Minibinder edits against a DUF3846 domain-containing protein

The target is a DUF3846 domain-containing protein from Bifidobacterium.

Target sequence: MARNDTIDVLIIEPMKNPRRATIPNTLESLQHAVGGLIERIDLGDPEVDGWCNEEGKINGLAPNRAIRFLEDGPYGRKEEITDIICGTFVITGYDGEGHETSLTKQQADRWEQRFHDPEAIYRTPTGRIGMIPVHVL

Starting binder: DNEFISDAVKQLIELAAANKNFDKESVKKFVKDFASIFASDFIEDGIMSPKEAKKLAKELVAPIAAILKAALKKKKKKQ

Co-folded model of the target and the binder:
Amino acid sequence: MARNDTIDVLIIEPMKNPRRATIPNTLESLQHAVGGLIERIDLGDPEVDGWCNEEGKINGLAPNRAIRFLEDGPYGRKEEITDIICGTFVITGYDGEGHETSLTKQQADRWEQRFHDPEAIYRTPTGRIGMIPVHVL
Amino acid sequence: DNEFISDAVKQLIELAAANKNFDKESVKKFVKDFASIFASDFIEDGIMSPKEAKKLAKELVAPIAAILKAALKKKKKKQ
Repeated sequence: MARNDTIDVLIIEPMKNPRRATIPNTLESLQHAVGGLIERIDLGDPEVDGWCNEEGKINGLAPNRAIRFLEDGPYGRKEEITDIICGTFVITGYDGEGHETSLTKQQADRWEQRFHDPEAIYRTPTGRIGMIPVHVL
Repeated sequence: DNEFISDAVKQLIELAAANKNFDKESVKKFVKDFASIFASDFIEDGIMSPKEAKKLAKELVAPIAAILKAALKKKKKKQ
């Protein structure tokens, strides 16, 4: 099928393990999943997109997962938290030509593992962001 | 003092409420990881030496665990 009416995605809710879902391949379905207008999350993989609520931080949605990238510094590269995603977000595939697609099984497995443990995210006394993955079953 | 601990405790309580398989070992691991992150941040900011931060991390484990366990017990009885 060249264009599918549905796509296979990951849905990641605060405080929960990711779940796999099949949703309509529509803007409205993504908006419903995140509870508002969508904003793209750069996950550092050109073949996937993340989608979150664009007003999630403003509207006080619960912190969900931290996004980390390797950052260059004067003493080499290290992983830094560059964003905190608030509220539910969705991971979809991307075809490089402007279309959201189903995640492949391998993509779904990889991203489920990446975000598997829910994260306790809080501010430290020095103003930094603390993040602790919490193993749940 | 209590504000950042309060924030971390809130996050853990919400995680525990959302997940029925959350147990004593999960609390223990969380407390150790929290203390380690706390100490690491102070070393990175130059507030403490690594030796001082390690001592503080060890001293924080028991009080934080006690606070979390008491809060989680109250949450479970809220029916």

All structures and outcomes here are computed rather than measured, and each effect reflects how favorably the predicted interface is rated.

The starting binder is the first template, the design being edited. What do F22→K in its loop and F30→Y in helix 2 do?

Prediction: The variant ranks lower, with no reliable binding pose. In the template, F22 touches target V134, and F30 meets target A120, I132 and V134. Added charge or a hydroxyl may suit this nonpolar patch poorly.

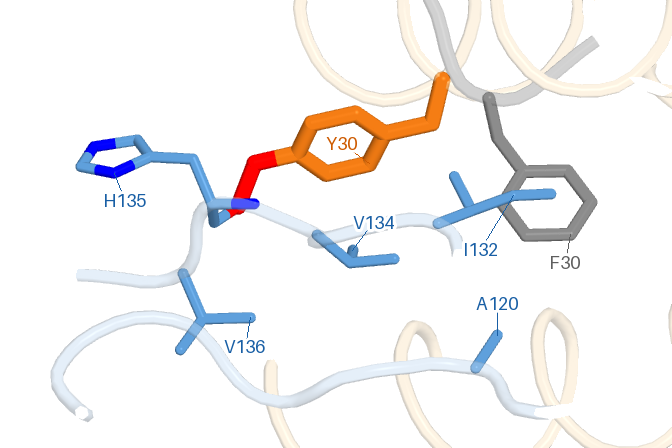
F30→Y near target A120, I132 and V134, with the old side chain gray, the new one orange and target residues blue. Throughout, dashed lines are the polar contacts of just the one model drawn; the text follows the consensus of the predictions, so the two can differ.

What follows from F4→H, A18→R and N19→H in helix 1, with D33→Y in helix 2?

Prediction: This one ranks lower, and its placement is uncertain. The edits disturb F4 against target T124 and P125, D33 against target I132, and N19's hydrogen bond to the target M15 backbone, which lies near A18. No single edit can be blamed.

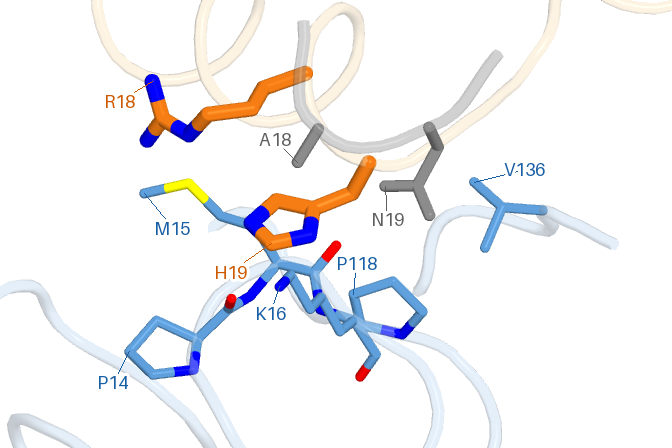
N19→H and A18→R, overlaid on the template's pose, near target M15, K16 and V136.

How do the loop edits N21→F and F22→Y fare alongside D41→Y in helix 2?

Prediction: They rank far lower, without a dependable pose. N21, F22 and D41 originally touch target L137, V134 and R128, respectively. Removing an acid beside that arginine may contribute.

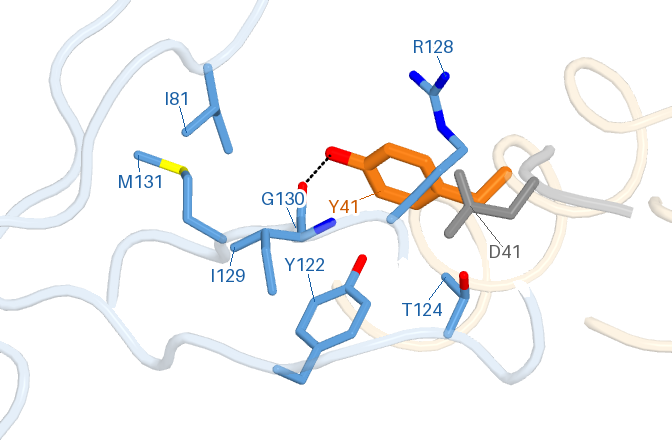
D41→Y near target Y122, T124 and R128.

Does D45→E, in helix 2, change the ranking?

Prediction: Yes, it ranks higher and becomes the template. The longer acid gives up a hydrogen bond to target T126 but still touches it and keeps the salt bridge to target R128. Binder Q11 and I37 gain contacts with target I121 and Y122, so the extra reach may let both helices settle better.

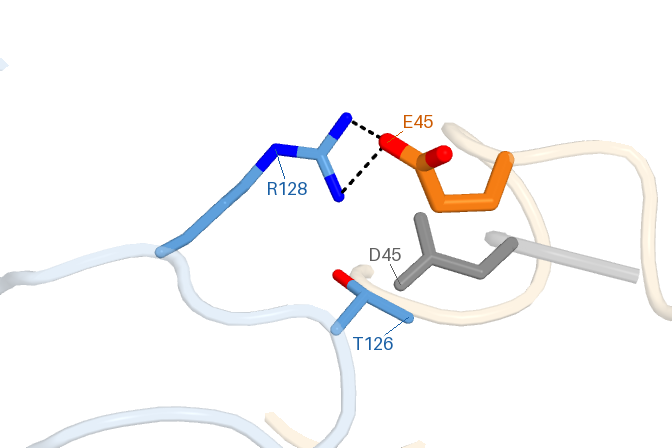
D45→E beside target T126 and R128.

What is the effect of L15→N in helix 1?

Prediction: The design ranks lower. Leucine nestles among target M15, P118, A120 and V134. Asparagine keeps only A120 of these and hydrogen-bonds to the target I121 backbone as the pose shifts. A polar bond apparently cannot replace that hydrophobic packing.

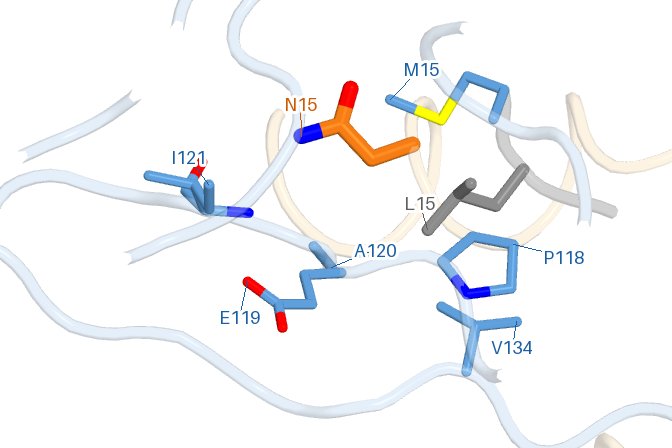
L15→N among target M15, P118, A120, I121 and V134.

Where does the loop edit N21→K leave the design?

Prediction: It ranks about the same, and the template stays. Either side chain rests against target L137. Binder E14 and N19 lose contacts with target M15, at no evident net cost.

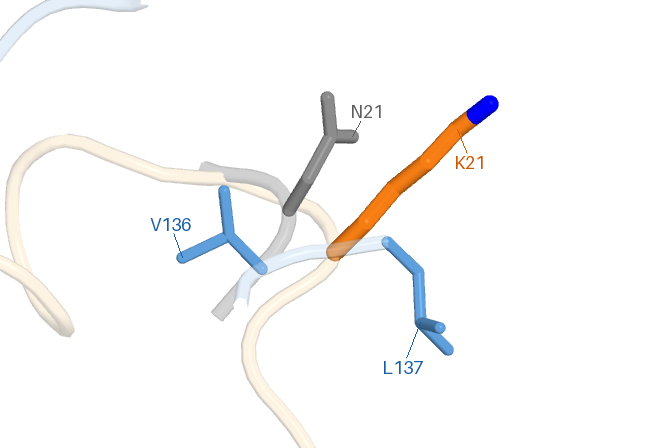
N21→K beside target V136 and L137.

What happens with E44→F in helix 2?

Prediction: The result ranks lower. Phenylalanine lies against target K78 and R128 but cannot form glutamate's salt bridge to K78. That pairing seems to be worth more than relieving the repulsion from nearby target E80.

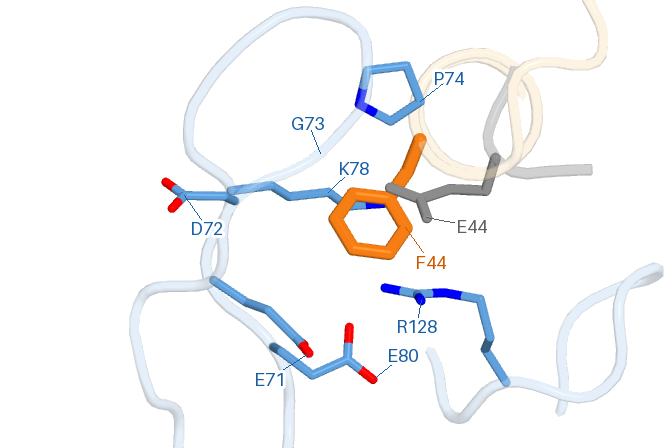
E44→F near target K78, E80 and R128.

How does F4→Y in helix 1 combine with D41→R in helix 2?

Prediction: The pair ranks lower and yields no trustworthy pose. Template F4 covers target R123 through P125, while D41 now hydrogen-bonds to target T124 and T126 and pairs with R128. Arginine would plausibly repel R128, though the tyrosine may also matter.

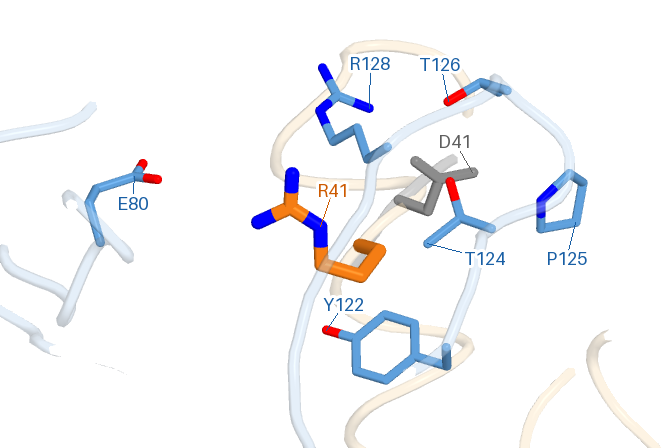
D41→R, overlaid on the template's pose, near target T124, T126 and R128.

What comes of L15→I and A18→V in helix 1, with N21→K in the loop?

Prediction: Ranking higher, this variant becomes the template. I15 keeps leucine's partners and adds target E119. V18 packs against target M15 and K16, where alanine only grazes M15, and K21 adds a backbone hydrogen bond with target L137. Since N21→K alone makes little difference, fuller packing by the branched residues is the likelier explanation.

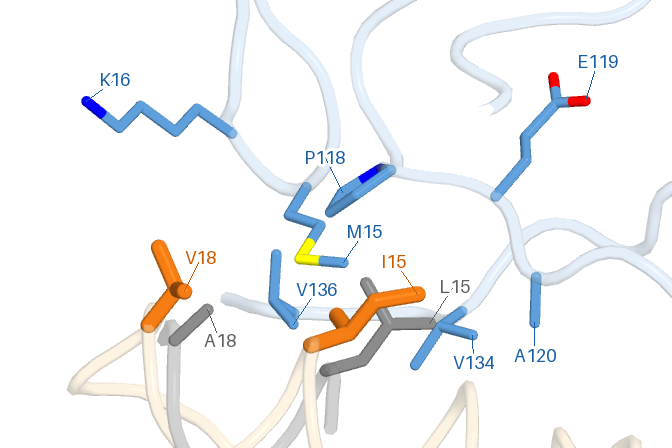
L15→I and A18→V near target M15, K16, P118, E119, A120 and V134.

How do A16→L in helix 1 and F38→Y in helix 2 compare with the template?

Prediction: They rank higher and are carried forward. L16 just brushes target V134, where alanine has no lasting contact, and Y38 meets target P125 as phenylalanine does. Binder F22 loses its contact with V134. These small changes do not clearly explain the gain.

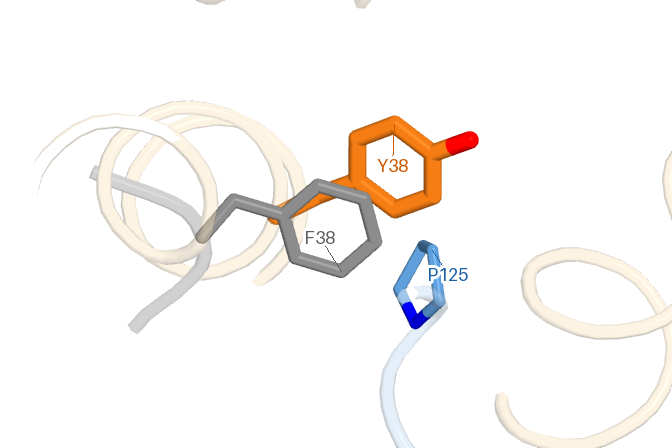
F38→Y beside target P125.

What about Q11→R and N19→T in helix 1, plus F30→Y and I37→T in helix 2?

Prediction: The variant ranks far lower and cannot be placed with confidence. In the template, Q11, F30 and I37 help cover target A120 and I132, and N19 bonds to the target M15 backbone. F30→Y again appears in a lower-ranked variant, but again with other edits.

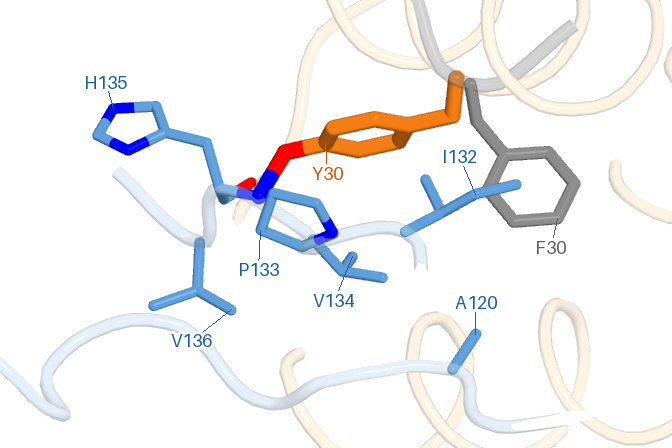
F30→Y near target A120, I132 and V134.

What results from F4→P and Q11→A in helix 1, with A39→K in helix 2?

Prediction: Together they rank lower. P4 retains target T124 and P125, A11 retains target A120, and position 39 makes no consistent contact before or after. The contacts leave the drop unexplained.

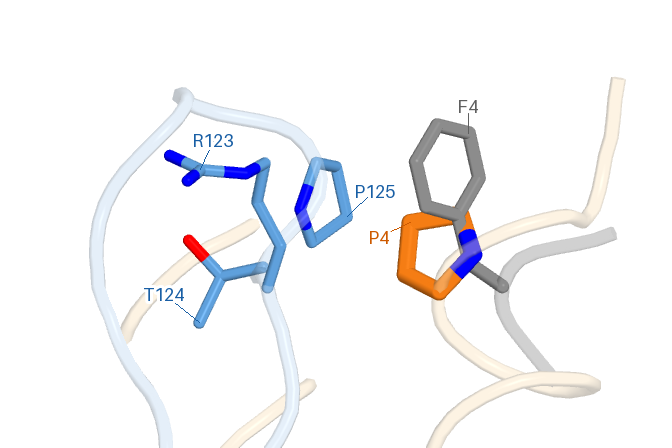
F4→P beside target R123, T124 and P125.

How does helix 2 respond to D33→I and D41→T?

Prediction: This design ranks lower. I33 touches target I132 just as aspartate does, but T41 loses the hydrogen bonds to target T124 and T126 and the salt bridge to R128. Binder E44 also parts from target K78. Losing this polar network is the probable cost.

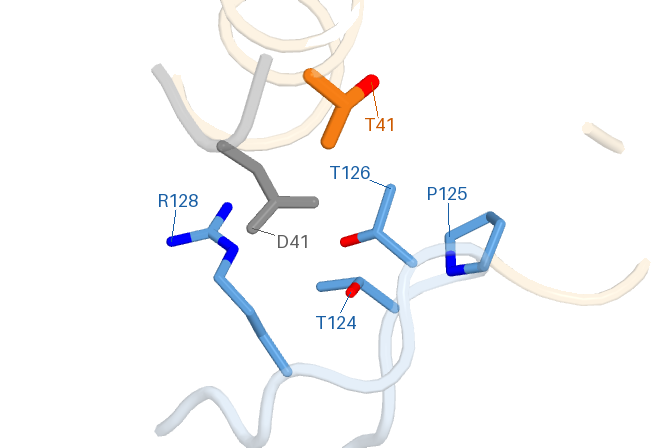
D41→T near target T124, T126 and R128.

What if F4→P and Q11→A in helix 1 come with I37→N and D41→E in helix 2?

Prediction: The combination ranks higher and is the new template. P4 and A11 keep their predecessors' partners. N37 trades packing against target I132 for a hydrogen bond to target Y122. E41 preserves the bonds to target T124, T126 and R128 and reaches P125. Because the helix 1 edits rank lower when paired with A39→K, the helix 2 pair plausibly supplies the gain.

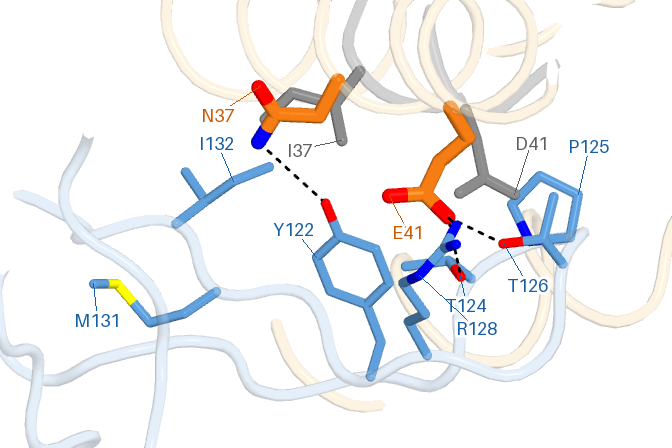
D41→E and I37→N near target Y122, T124, T126, R128 and I132.

Where do E14→F in helix 1 and F30→V, D33→E and E44→Q in helix 2 place the design?

Prediction: It ranks lower. F14 and E33 keep their positions' contacts with target M15 and I132, respectively. The smaller V30 still touches I132 but exchanges target A120 for V134, and neutral Q44 forfeits the salt bridge to target K78. Binder N37's bond to target Y122 also disappears. Any of these losses could contribute.

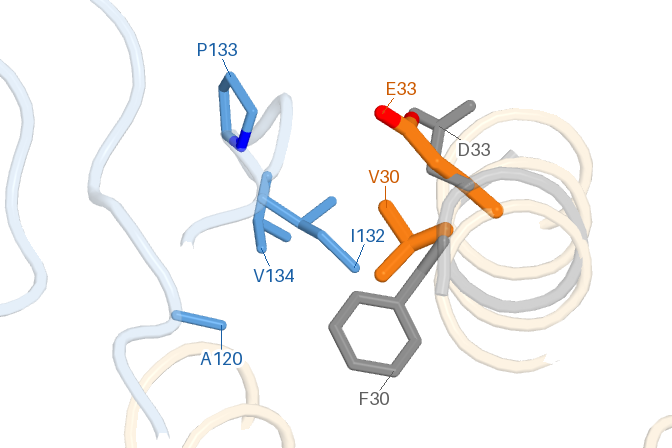
F30→V and D33→E near target A120, I132 and V134.

What do I15→Q in helix 1 and F30→L, F34→R and E41→N in helix 2 produce?

Prediction: The variant ranks far lower, with no convincing pose. It alters I15's packing around target P118, the rings of F30 and F34 over target I132, and E41's pairing with target R128. Weakening hydrophobic and charged contacts at once is probably too much.

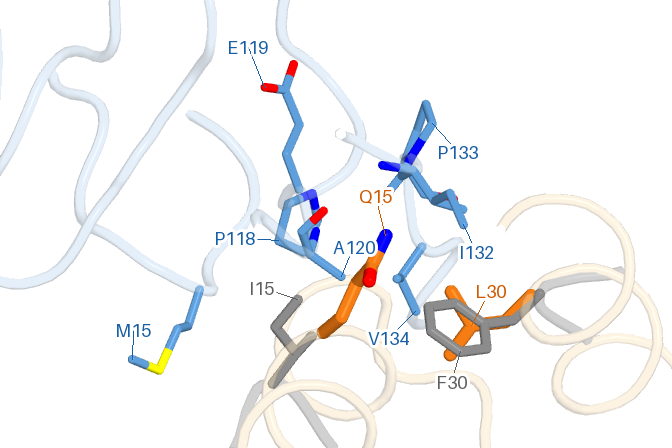
I15→Q and F30→L, overlaid on the template's pose, near target M15, P118, A120, I132 and V134.

How does D7→T in helix 1 fare with D33→Q in helix 2?

Prediction: This pair ranks higher and joins the template. Where aspartate only skims the target, T7 packs against target Y122 and hydrogen-bonds to the R123 backbone. Q33 keeps the contact with target I132. Threonine's mix of methyl and hydroxyl groups may suit this strand, though its effect is not isolated.

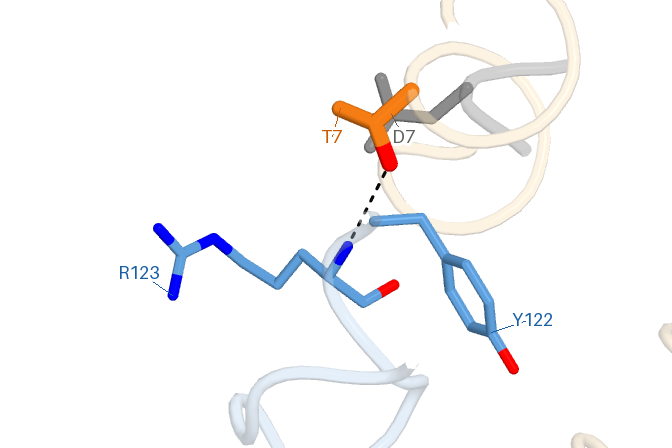
D7→T beside target Y122 and R123.

What follows from P4→L, L12→I and L16→N in helix 1, with N37→Q in helix 2?

Prediction: They rank far lower. L4 and I12 retain their positions' partners, and Q37 keeps the bond to target Y122 while also reaching M131 and I132. However, N16 loses a faint contact with target V134, and binder E3 and T7 let go of target R123, with T7 also leaving Y122. Loosening the start of helix 1 may outweigh the additions.

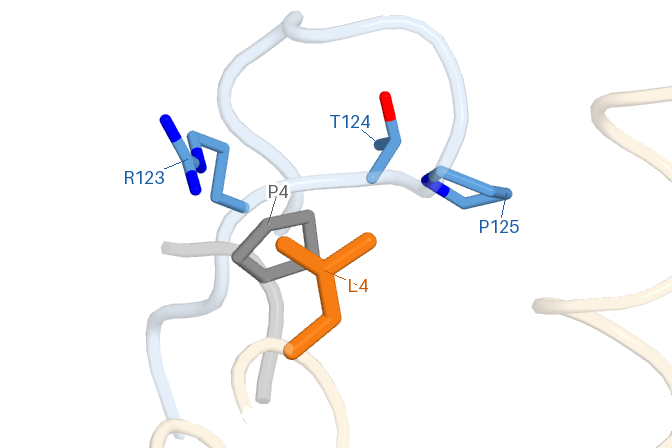
P4→L beside target R123, T124 and P125.

What does L12→V do in helix 1?

Prediction: The edit ranks far lower. Leucine reaches target V134, whereas valine has no stable target contact, and binder E3 and P4 lose target R123. The shorter, beta-branched side chain may both leave a gap and fit the helix less well.

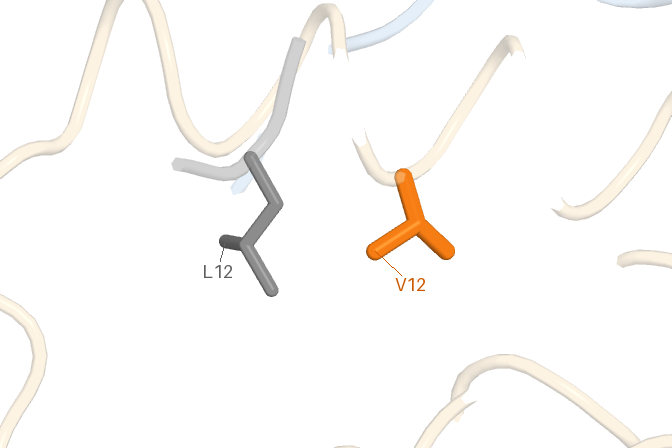
L12→V, with the old binder overlaid on the new pose and no target residue near enough to draw.

The best design is the template produced by D7→T and D33→Q. It ranks far higher than the start and has a confidently predicted interface. It also carries F4→P, Q11→A, L15→I, A16→L, A18→V, N21→K, I37→N, F38→Y, D41→E and D45→E.

Final binder: DNEPISTAVKALIEILAVNKKFDKESVKKFVKQFASNYASEFIEEGIMSPKEAKKLAKELVAPIAAILKAALKKKKKKQ

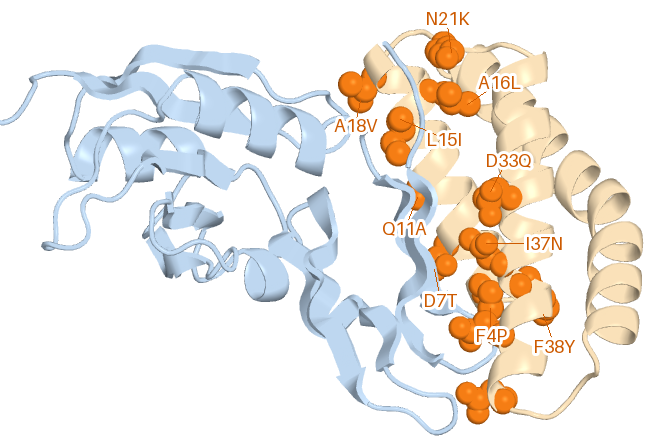
The final complex, with the target pale blue, the binder pale orange and side chains that differ from the start as orange spheres.

What does this target want from a binder? The predictions favor hydrophobic cover for target M15, P118, A120, Y122, I132 and V134. In the binder, that means leucine at 12, isoleucine or leucine at 15, probably valine at 18, and phenylalanine at 30 and 34, although those rings are only ever changed alongside other edits.

Around this patch, the predictions favor hydrogen bonds from binder T7 to the target R123 backbone, N19 to the target M15 backbone, and N37 to target Y122. Along helix 2 they favor acids, with E41 at target T124 and T126, E44 at K78, and E45 at R128.

The clearest edits to avoid, each tested alone, are shortening binder L12 to valine, putting polar asparagine at 15, and replacing E44 with a ring. Every variant that removes the acid at 41 also ranks lower, so the predictions favor keeping that charge.